Side-chain changes in a minibinder against a DUF2634 domain-containing protein

The target is a DUF2634 domain-containing protein, or one domain of it: MTDFGNDIMIANGEIVWNGDEIVMVEGERNVIQQAYLRCQADLGESLIFPEYGSTLRGYQGKSFTSESKIAAESEATQRLLMVGDGWIEEVLRCDVSLIEVNEKKKMLVQAKVKIRGVETPQDMDWSF

The starting binder has 64 residues: SEDEKIAQALVAGLEPDKGRKPHTRRGLIRILVLIMRELTKGMTPEREKRIYRKAKKRVLEILQ

This is the structural model for those sequences.
């Protein structure tokens, strides 16, 4: 049985409240939350944990070549595999592409991950 | 108490570093989750909530 800990629940970048109390998240949902947090954080944004995060935001707004697409996909894959202590066993798919939202170009990352002890692979997506 | 010391450490981790640009609200929330996880590793959810409750007022002030 895999223990994924208990952490403060975040939704849409905000702390989730039940009245005056924080809501905790556990299990596979916590794995996914921790994956989102790691991939969206920039390396060095915390002096306490300077190696936490990714360099994915650095691909935003740059010339998007097949080389940069492959590099971004490799970066995202590596950061997902760092979540917890082997909590994500495998990254089954990782696609980085450009999309347009409200006339602004965004970089979309779509991934499918196999979580330790969870039979069904889980889909993830986020953008910069 | 021990919980109060942990709450103070959480708040200290959120304070702006001297000479650095302040974090965005979303960035501060990510840092909050990360620090809380490290300081409360292995604790029950009930104790984690108690620790956060002790820090809550200051945390909310920083996030404003």
């Amino acid at each position: 049985m895999t223990d994924f800990g208990n952490d403060i629940m975040i939704a849409n970048g905000e702390i989730v409240w039940n009245g005056d109390e924080i809501v905790m998240v556990e299990g596979e949902r916590n794995v996914i939350q921790q994956a989102y947090l790691r991939c969206q954080a920039d390396l060095g944004e915390s002096l306490i944990f300077p190696e936490y995060g990714s360099t994915l935001r650095g691909y935003q707004g740059k010339s998007f070549t097949s080389e940069s697409k492959i590099a971004a996909e490799s970066e995202a894959t590596q950061r997902l595999l760092m979540v917890g202590d082997g909590w994500i066993e495998e990254v089954l798919r990782c696609d980085v592409s450009l999309i347009e939202v409200n006339e602004k170009k965004k970089m979309l990352v779509q991934a499918k991950v196999k979580i330790r002890g969870v039979e069904t692979p889980q889909d993830m997506d986020w953008s910069f | 108490s021990e919980d109060e010391k942990i709450a103070q450490a959480l708040v200290a981790g959120l304070e702006p570093d001297k000479g650095r640009k302040p974090h965005t609200r979303r960035g501060l929330i990510r840092i909050l989750v990360l620090i809380m996880r490290e300081l409360t590793k292995g604790m029950t959810p009930e104790r984690e909530k108690r620790i956060y409750r002790k820090a809550k007022k200051r945390v909310l002030e920083i996030l404003q």

The target's site combines hydrophobic patches (Ile8, Ile10, Trp17 and Ile22; Leu47, Ile48, Phe49 and Tyr52) with acidic residues such as Asp7, Glu14, Glu21 and Glu45. The binder meets it with three helices. Below, target residues are marked as such, and all others are the binder's. All structures and outcomes come from computation, and none has been confirmed by experiment.

Q: What do Ile35Leu in helix 2 and Leu63Glu in helix 3 do to the starting design?

A: The pair is computed to be unfavorable. Leu35 sits closer to target Ile48 and Phe49, and Glu63 reaches target Ile15 and Trp17. However, the new carboxylate lies near target Glu14, and Lys56 leaves target Trp17. Charge repulsion may outweigh the added packing.

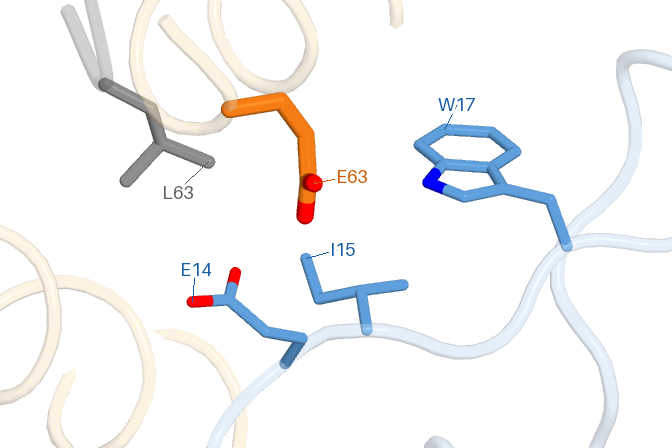
Leu63Glu, with the old binder laid onto the new pose: old side chain gray, new one orange, and target Glu14, Ile15 and Trp17 blue. Throughout, dashed lines are the polar contacts of just the one model drawn; the text follows the consensus of the predictions, so the two can differ.

Q: How does Arg30Ile in helix 2 fare?

A: It is computed to be neutral and is not kept. Arginine forms a salt bridge with target Glu45 but lies near the positive target Arg57. Isoleucine gives up both and rests against target Ala41 and Tyr52, while Arg26 pairs with target Asp42. Gains and losses seem to cancel.

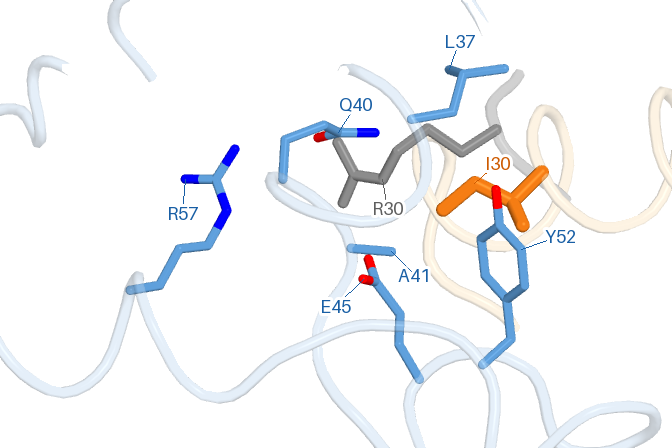
Arg30Ile among target Ala41, Glu45, Tyr52 and Arg57.

Q: What follows from Asp17Phe and Arg20Tyr in helix 1?

A: The computed effect is neutral. Phe17 touches target Leu47 as aspartate does. Tyr20 loses arginine's contact with that leucine and its hydrogen bond to the backbone of target Gly44, suggesting that neither is essential here.

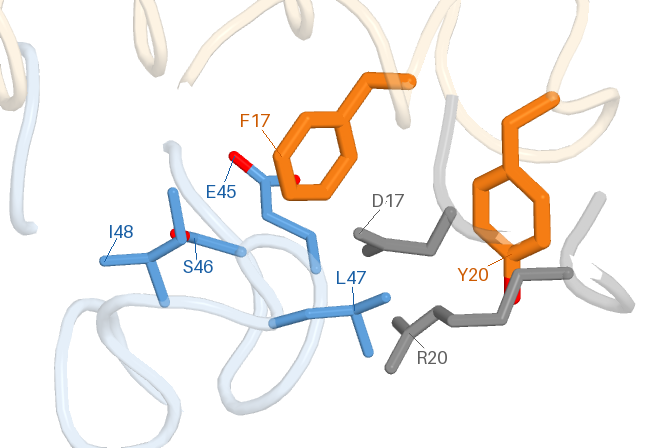
Asp17Phe and Arg20Tyr beside target Ser46, Leu47 and Ile48, with the old binder laid onto the new pose.

Q: What happens with Ile29Trp in helix 2 and Lys49Trp in helix 3?

A: This trial is computed to be strongly unfavorable. In the starting design, Ile29 lies against target Ile10 and Glu14, and Lys49 against target Glu21 and Met24. The variant cannot be placed reliably on the target, so crowding by the large rings is only a guess.

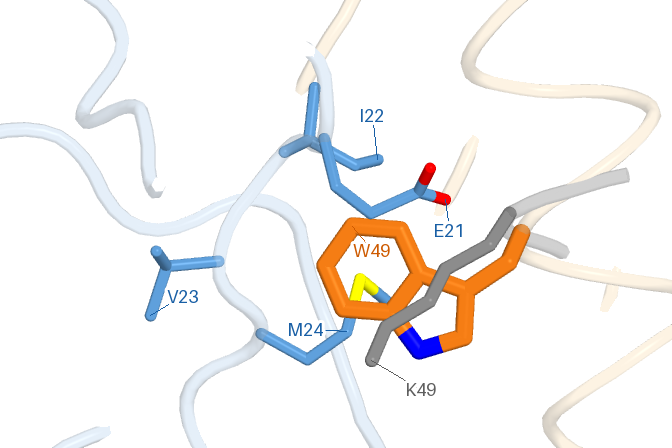
Lys49Trp laid onto the earlier pose, near target Glu21, Ile22 and Met24.

Q: And His23Asn, in the loop before helix 2, with Lys56Tyr in helix 3?

A: These too are computed to be strongly unfavorable, and no dependable arrangement of the complex emerges. His23 ordinarily touches target Glu45, while Lys56 lies on target Trp17 and forms a salt bridge and a hydrogen bond with target Asp20. Tyrosine lacks the charge for that bridge, though either change could be responsible.

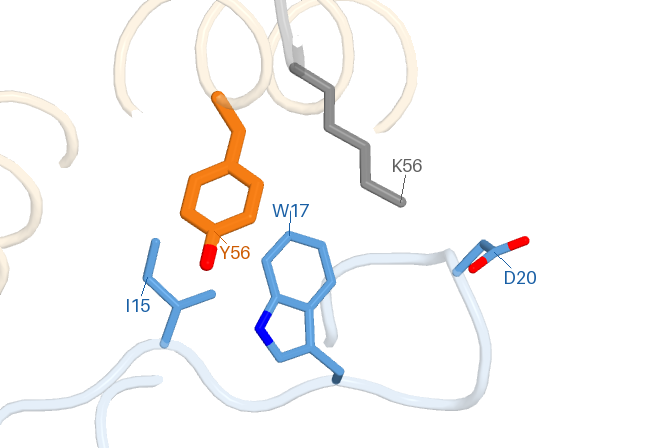
Lys56Tyr laid onto the earlier pose, near target Ile15, Trp17 and Asp20.

Q: How does Arg30Ile do alongside Glu38Asp, also in helix 2?

A: The combination is computed to be neutral, so the starting design stays. Ile30 again meets target Ala41 and Tyr52. The shorter Asp38 no longer reaches target Phe49, a contact that Arg30Ile alone also removes without apparent cost.

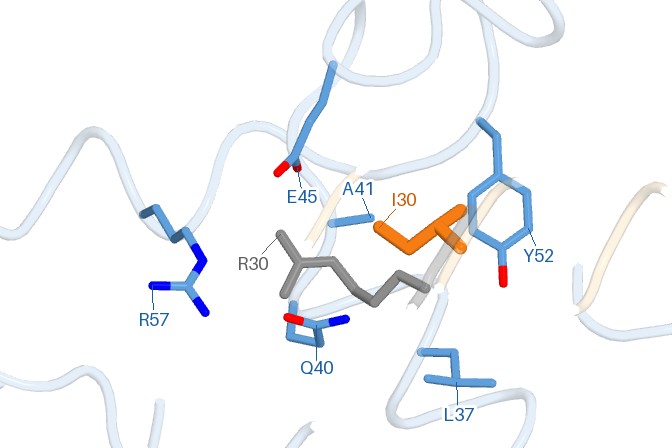
Arg30Ile with target Leu37, Ala41, Glu45 and Tyr52.

Q: What is the effect of Gly27Gln in helix 2?

A: It is computed to be favorable and is carried forward. Glycine has no side chain and makes no lasting contact, whereas glutamine lies against target Glu45 and hydrogen-bonds to it. That probably explains the gain, and replacing a flexible glycine may also steady the helix.

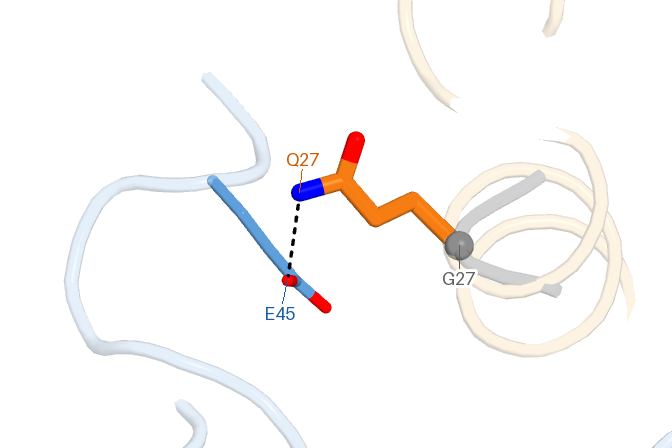
Gly27Gln beside target Glu45.

Q: With Gln27 in place, what do Arg37Val in helix 2 and Arg53Asn in helix 3 bring?

A: Together they are computed to be unfavorable. Val37 still touches target Asp7 but loses the salt bridge to it and the contact with target Trp87. Asn53 gives up a bridge to target Glu21, which Lys49 takes over. Removing two positive charges from this acidic surface is the likely cost.

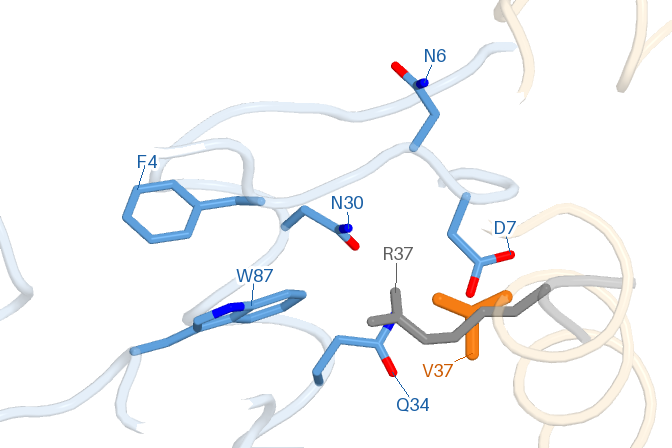
Arg37Val near target Asp7, Gln34 and Trp87.

Q: What about Arg37Ala with Lys49Tyr?

A: The computed result is unfavorable. Ala37 only grazes target Asp7 and Gln34. Tyr49 trades contact with target Met24 for target Ile22 and a hydrogen bond to target Glu21, while Ile29 and Val33 both leave target Ile10. Two setbacks now share the loss of Arg37, which suggests its salt bridge matters, although neither isolates it.

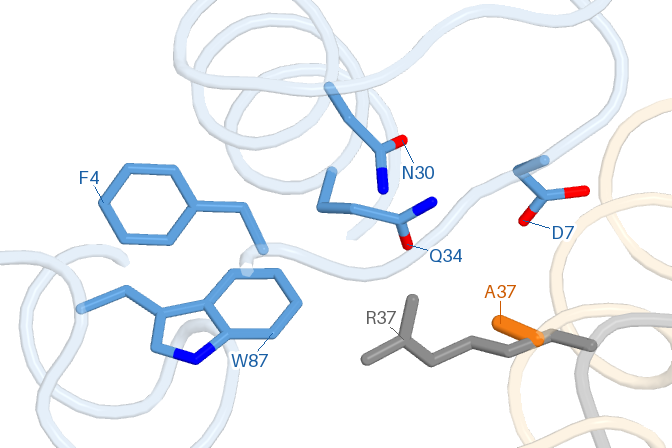
Arg37Ala near target Asp7, Gln34 and Trp87.

Q: How does the design respond to Pro16Leu in helix 1 and Leu34Arg in helix 2?

A: The changes are computed to be favorable, and both join the best design so far. Leu16 reaches target Leu47, where proline has no stable contact, and neighboring Asp17 gains hydrogen bonds to target Ser46 and the backbone of target Leu47. Arg34 keeps leucine's contacts with target Phe49 and Tyr52, whose aromatic rings can suit a positive group. The new contacts cluster on helix 1, but the credit cannot be divided.

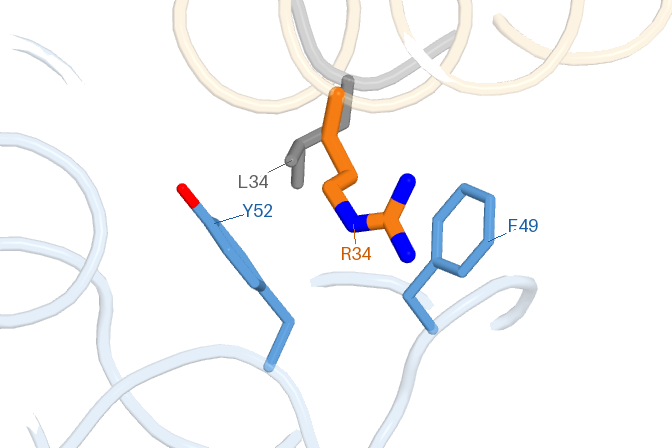
Leu34Arg beside target Phe49 and Tyr52.

Q: What comes of Arg26His and Ile31Arg, both in helix 2?

A: They are computed to be strongly unfavorable. His26 swaps a hydrogen bond to the backbone of target Asn12 for one to target Glu14. Position 31 shifts from target Ser46 to target Glu45, bonding to its backbone, while His23 loses its own bond there and Gln27 loses its packing. The long arginine may displace neighbors that already fit well.

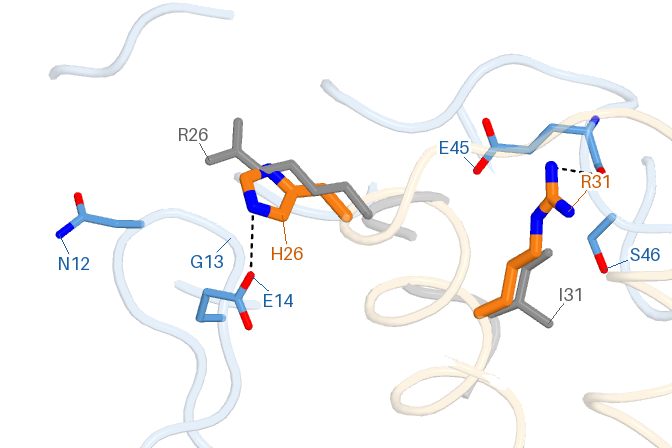
Ile31Arg and Arg26His with target Asn12, Glu14, Glu45 and Ser46.

Q: How do Gln27Ala and Arg30Ile compare with the best design so far?

A: The comparison is computed to be unfavorable. Ala27 still touches target Glu45 but has no amide to offer it. Ile30 loses the salt bridge to that glutamate and a hydrogen bond to target Gln40, and Arg26 moves near the like-charged target Arg57. Since Arg30Ile is neutral in the starting design, losing Gln27 is the likelier cause, though the background differs.

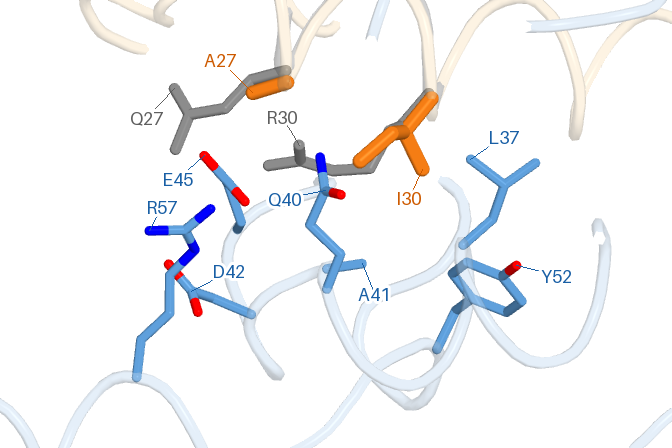
Arg30Ile and Gln27Ala among target Gln40, Ala41, Glu45 and Arg57.

Q: What do the adjacent changes Arg30Thr and Ile31Asp do?

A: Their effect is computed to be unfavorable. Thr30 keeps a hydrogen bond to target Gln40 but loses arginine's packing and salt bridge. Asp31 replaces packing against target Ser46 with a hydrogen bond. Removing a positive charge and adding a negative one probably suits the region around target Glu45 poorly.

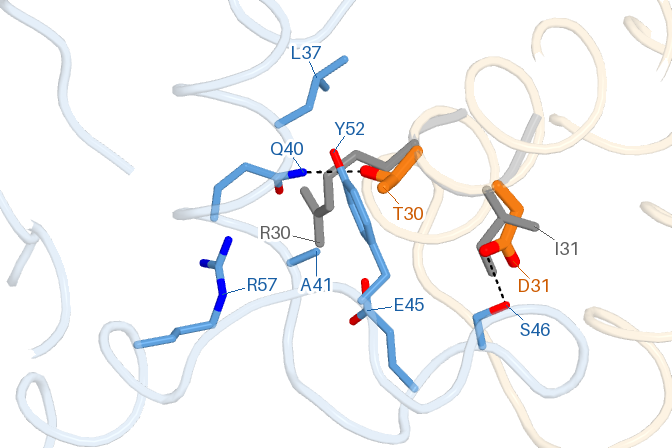
Arg30Thr and Ile31Asp with target Gln40, Glu45 and Ser46.

Q: Back in helix 1, how do Asp17Tyr and Arg20Trp fare?

A: This pair is computed to be strongly unfavorable. Tyr17 retains aspartate's contacts with target Ser46, Leu47 and Ile48, and Trp20 stays on target Leu47 without the bond to target Gly44. Elsewhere, Lys21 and Gln27 lose packing with target Glu45, and Val33 with target Leu37. The rings may shift the binder, but other aromatics are tolerated here in the starting design, and the contacts do not fully explain so large a drop.

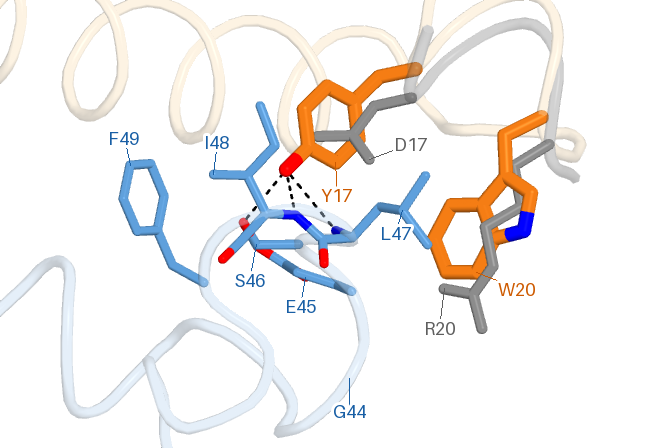
Asp17Tyr and Arg20Trp along the target loop from Gly44 to Phe49.

Q: What does Tyr52Phe in helix 3 do?

A: Removing the hydroxyl is computed to be favorable, and Phe52 is kept. Both rings sit among target Ile8, Trp17 and Ile22. Pro45 also gains contact with target Met24, while Arg20 loses its bond to target Gly44. This hydrophobic patch plausibly prefers a ring with no polar group to bury.

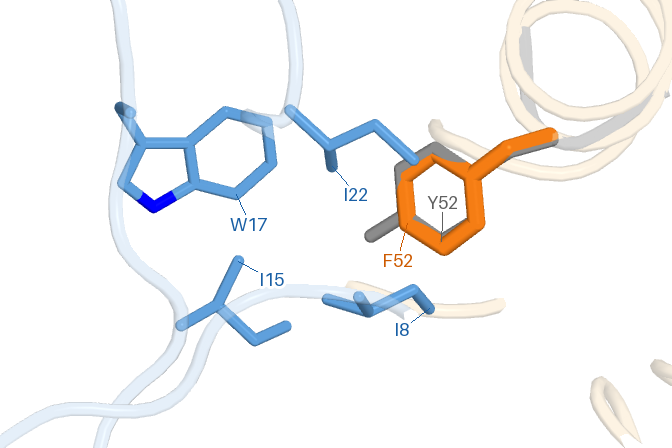
Tyr52Phe among target Ile8, Ile15, Trp17 and Ile22.

Q: What results from pairing Arg30Ile with Glu48Lys in helix 3?

A: The outcome is computed to be neutral, and the pair is set aside. Lys48 keeps glutamate's packing with target Asn6 and Met24 and adds hydrogen bonds to that asparagine's side chain and backbone. Ile30 retains its packing but loses arginine's polar links to target Gln40 and Glu45. The two may offset each other.

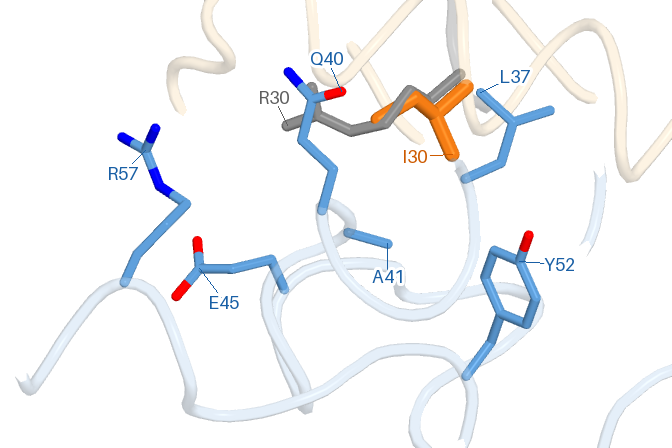
Arg30Ile among target Leu37, Gln40, Ala41 and Glu45.

Q: And Glu48Lys with Arg20Ser in helix 1?

A: This combination is computed to be favorable and becomes the best design so far. Ser20 still touches target Leu47. Lys48 again bonds to target Asn6, now joined by the backbone of Met43, and Arg30 keeps its salt bridge. The added hydrogen bonds are a plausible reason, but neither change is tested alone.

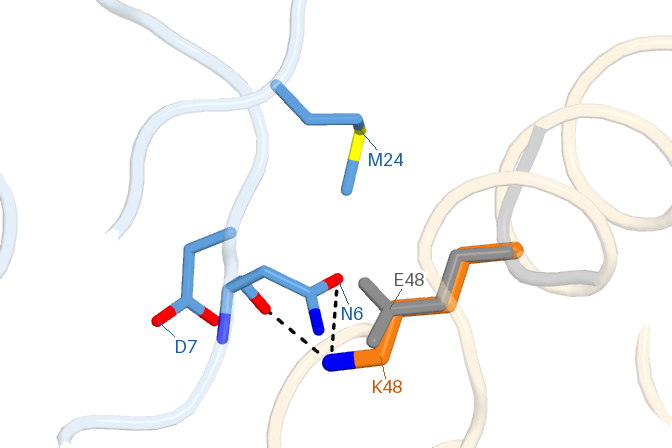
Glu48Lys beside target Asn6, Asp7 and Met24.

Q: What happens with Leu16Tyr in helix 1 and Arg26Asn in helix 2?

A: They are computed to be neutral and are not adopted. Tyr16 covers target Leu47 and Ile48 as leucine does, so either large side chain seems to serve. Asn26 stays against target Gly13 but loses the backbone hydrogen bond to target Asn12, while Asp17 gains one to target Ile48.

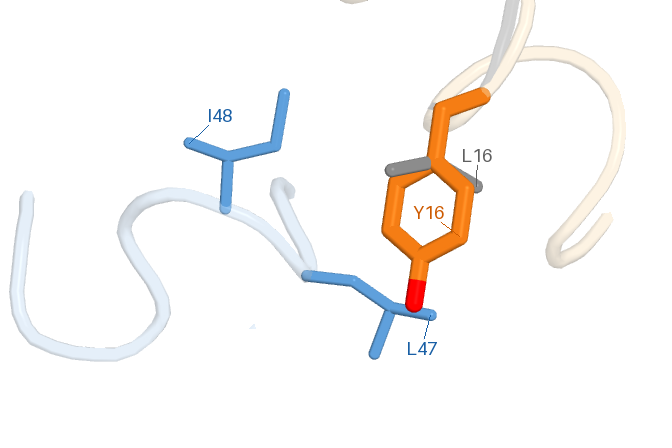
Leu16Tyr beside target Leu47 and Ile48.

Q: How does Arg25Met in helix 2 fare?

A: Its computed effect is neutral, and Arg25 stays. Methionine loses the salt bridge and packing with target Glu14, and Ile29 also parts from that residue. The bridge apparently adds little, perhaps because water competes for both charges.

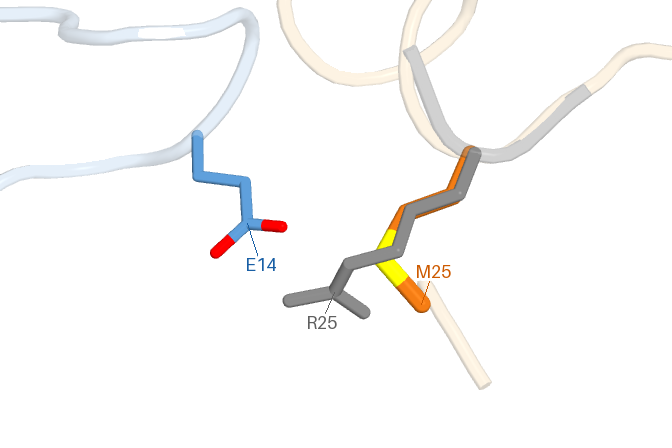
Arg25Met beside target Glu14.

The best design overall carries Pro16Leu, Arg20Ser, Gly27Gln, Leu34Arg, Glu48Lys and Tyr52Phe. It is computed to be far more favorable than the start, with a confidently predicted interface: SEDEKIAQALVAGLELDKGSKPHTRRQLIRILVRIMRELTKGMTPERKKRIFRKAKKRVLEILQ

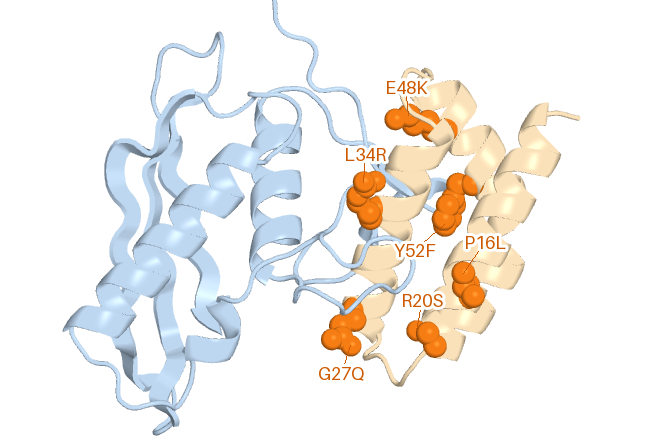
The whole final complex, with the target pale blue, the binder pale orange and side chains that differ from the start as orange spheres.

The predictions favor a binder that covers the target's hydrophobic patches: Phe52 among target Ile8, Trp17 and Ile22, aliphatic Ile29 and Val33 on target Ile10, and a sizable side chain at 16 on target Leu47 and Ile48. They also favor hydrogen-bond partners for the target's loops, with Gln27 at target Glu45, Asp17 at target Ser46 and Lys48 at target Asn6. Gln27 and Phe52 have the clearest support, since Leu16 with Arg34 and Ser20 with Lys48 are favored as pairs.

Positive side chains at 37, 53 and 56 appear to suit the region of target Asp7, Glu21 and Asp20, whereas the salt bridges at 25 and 30 can each be given up with little predicted change. On the evidence of paired changes, the predictions disfavor shortening Arg37, charging position 31, placing an acid at 63 near target Glu14, and introducing large rings at 29 and 49 together, at 56, or at 17 and 20 once Leu16 and Arg34 are in place.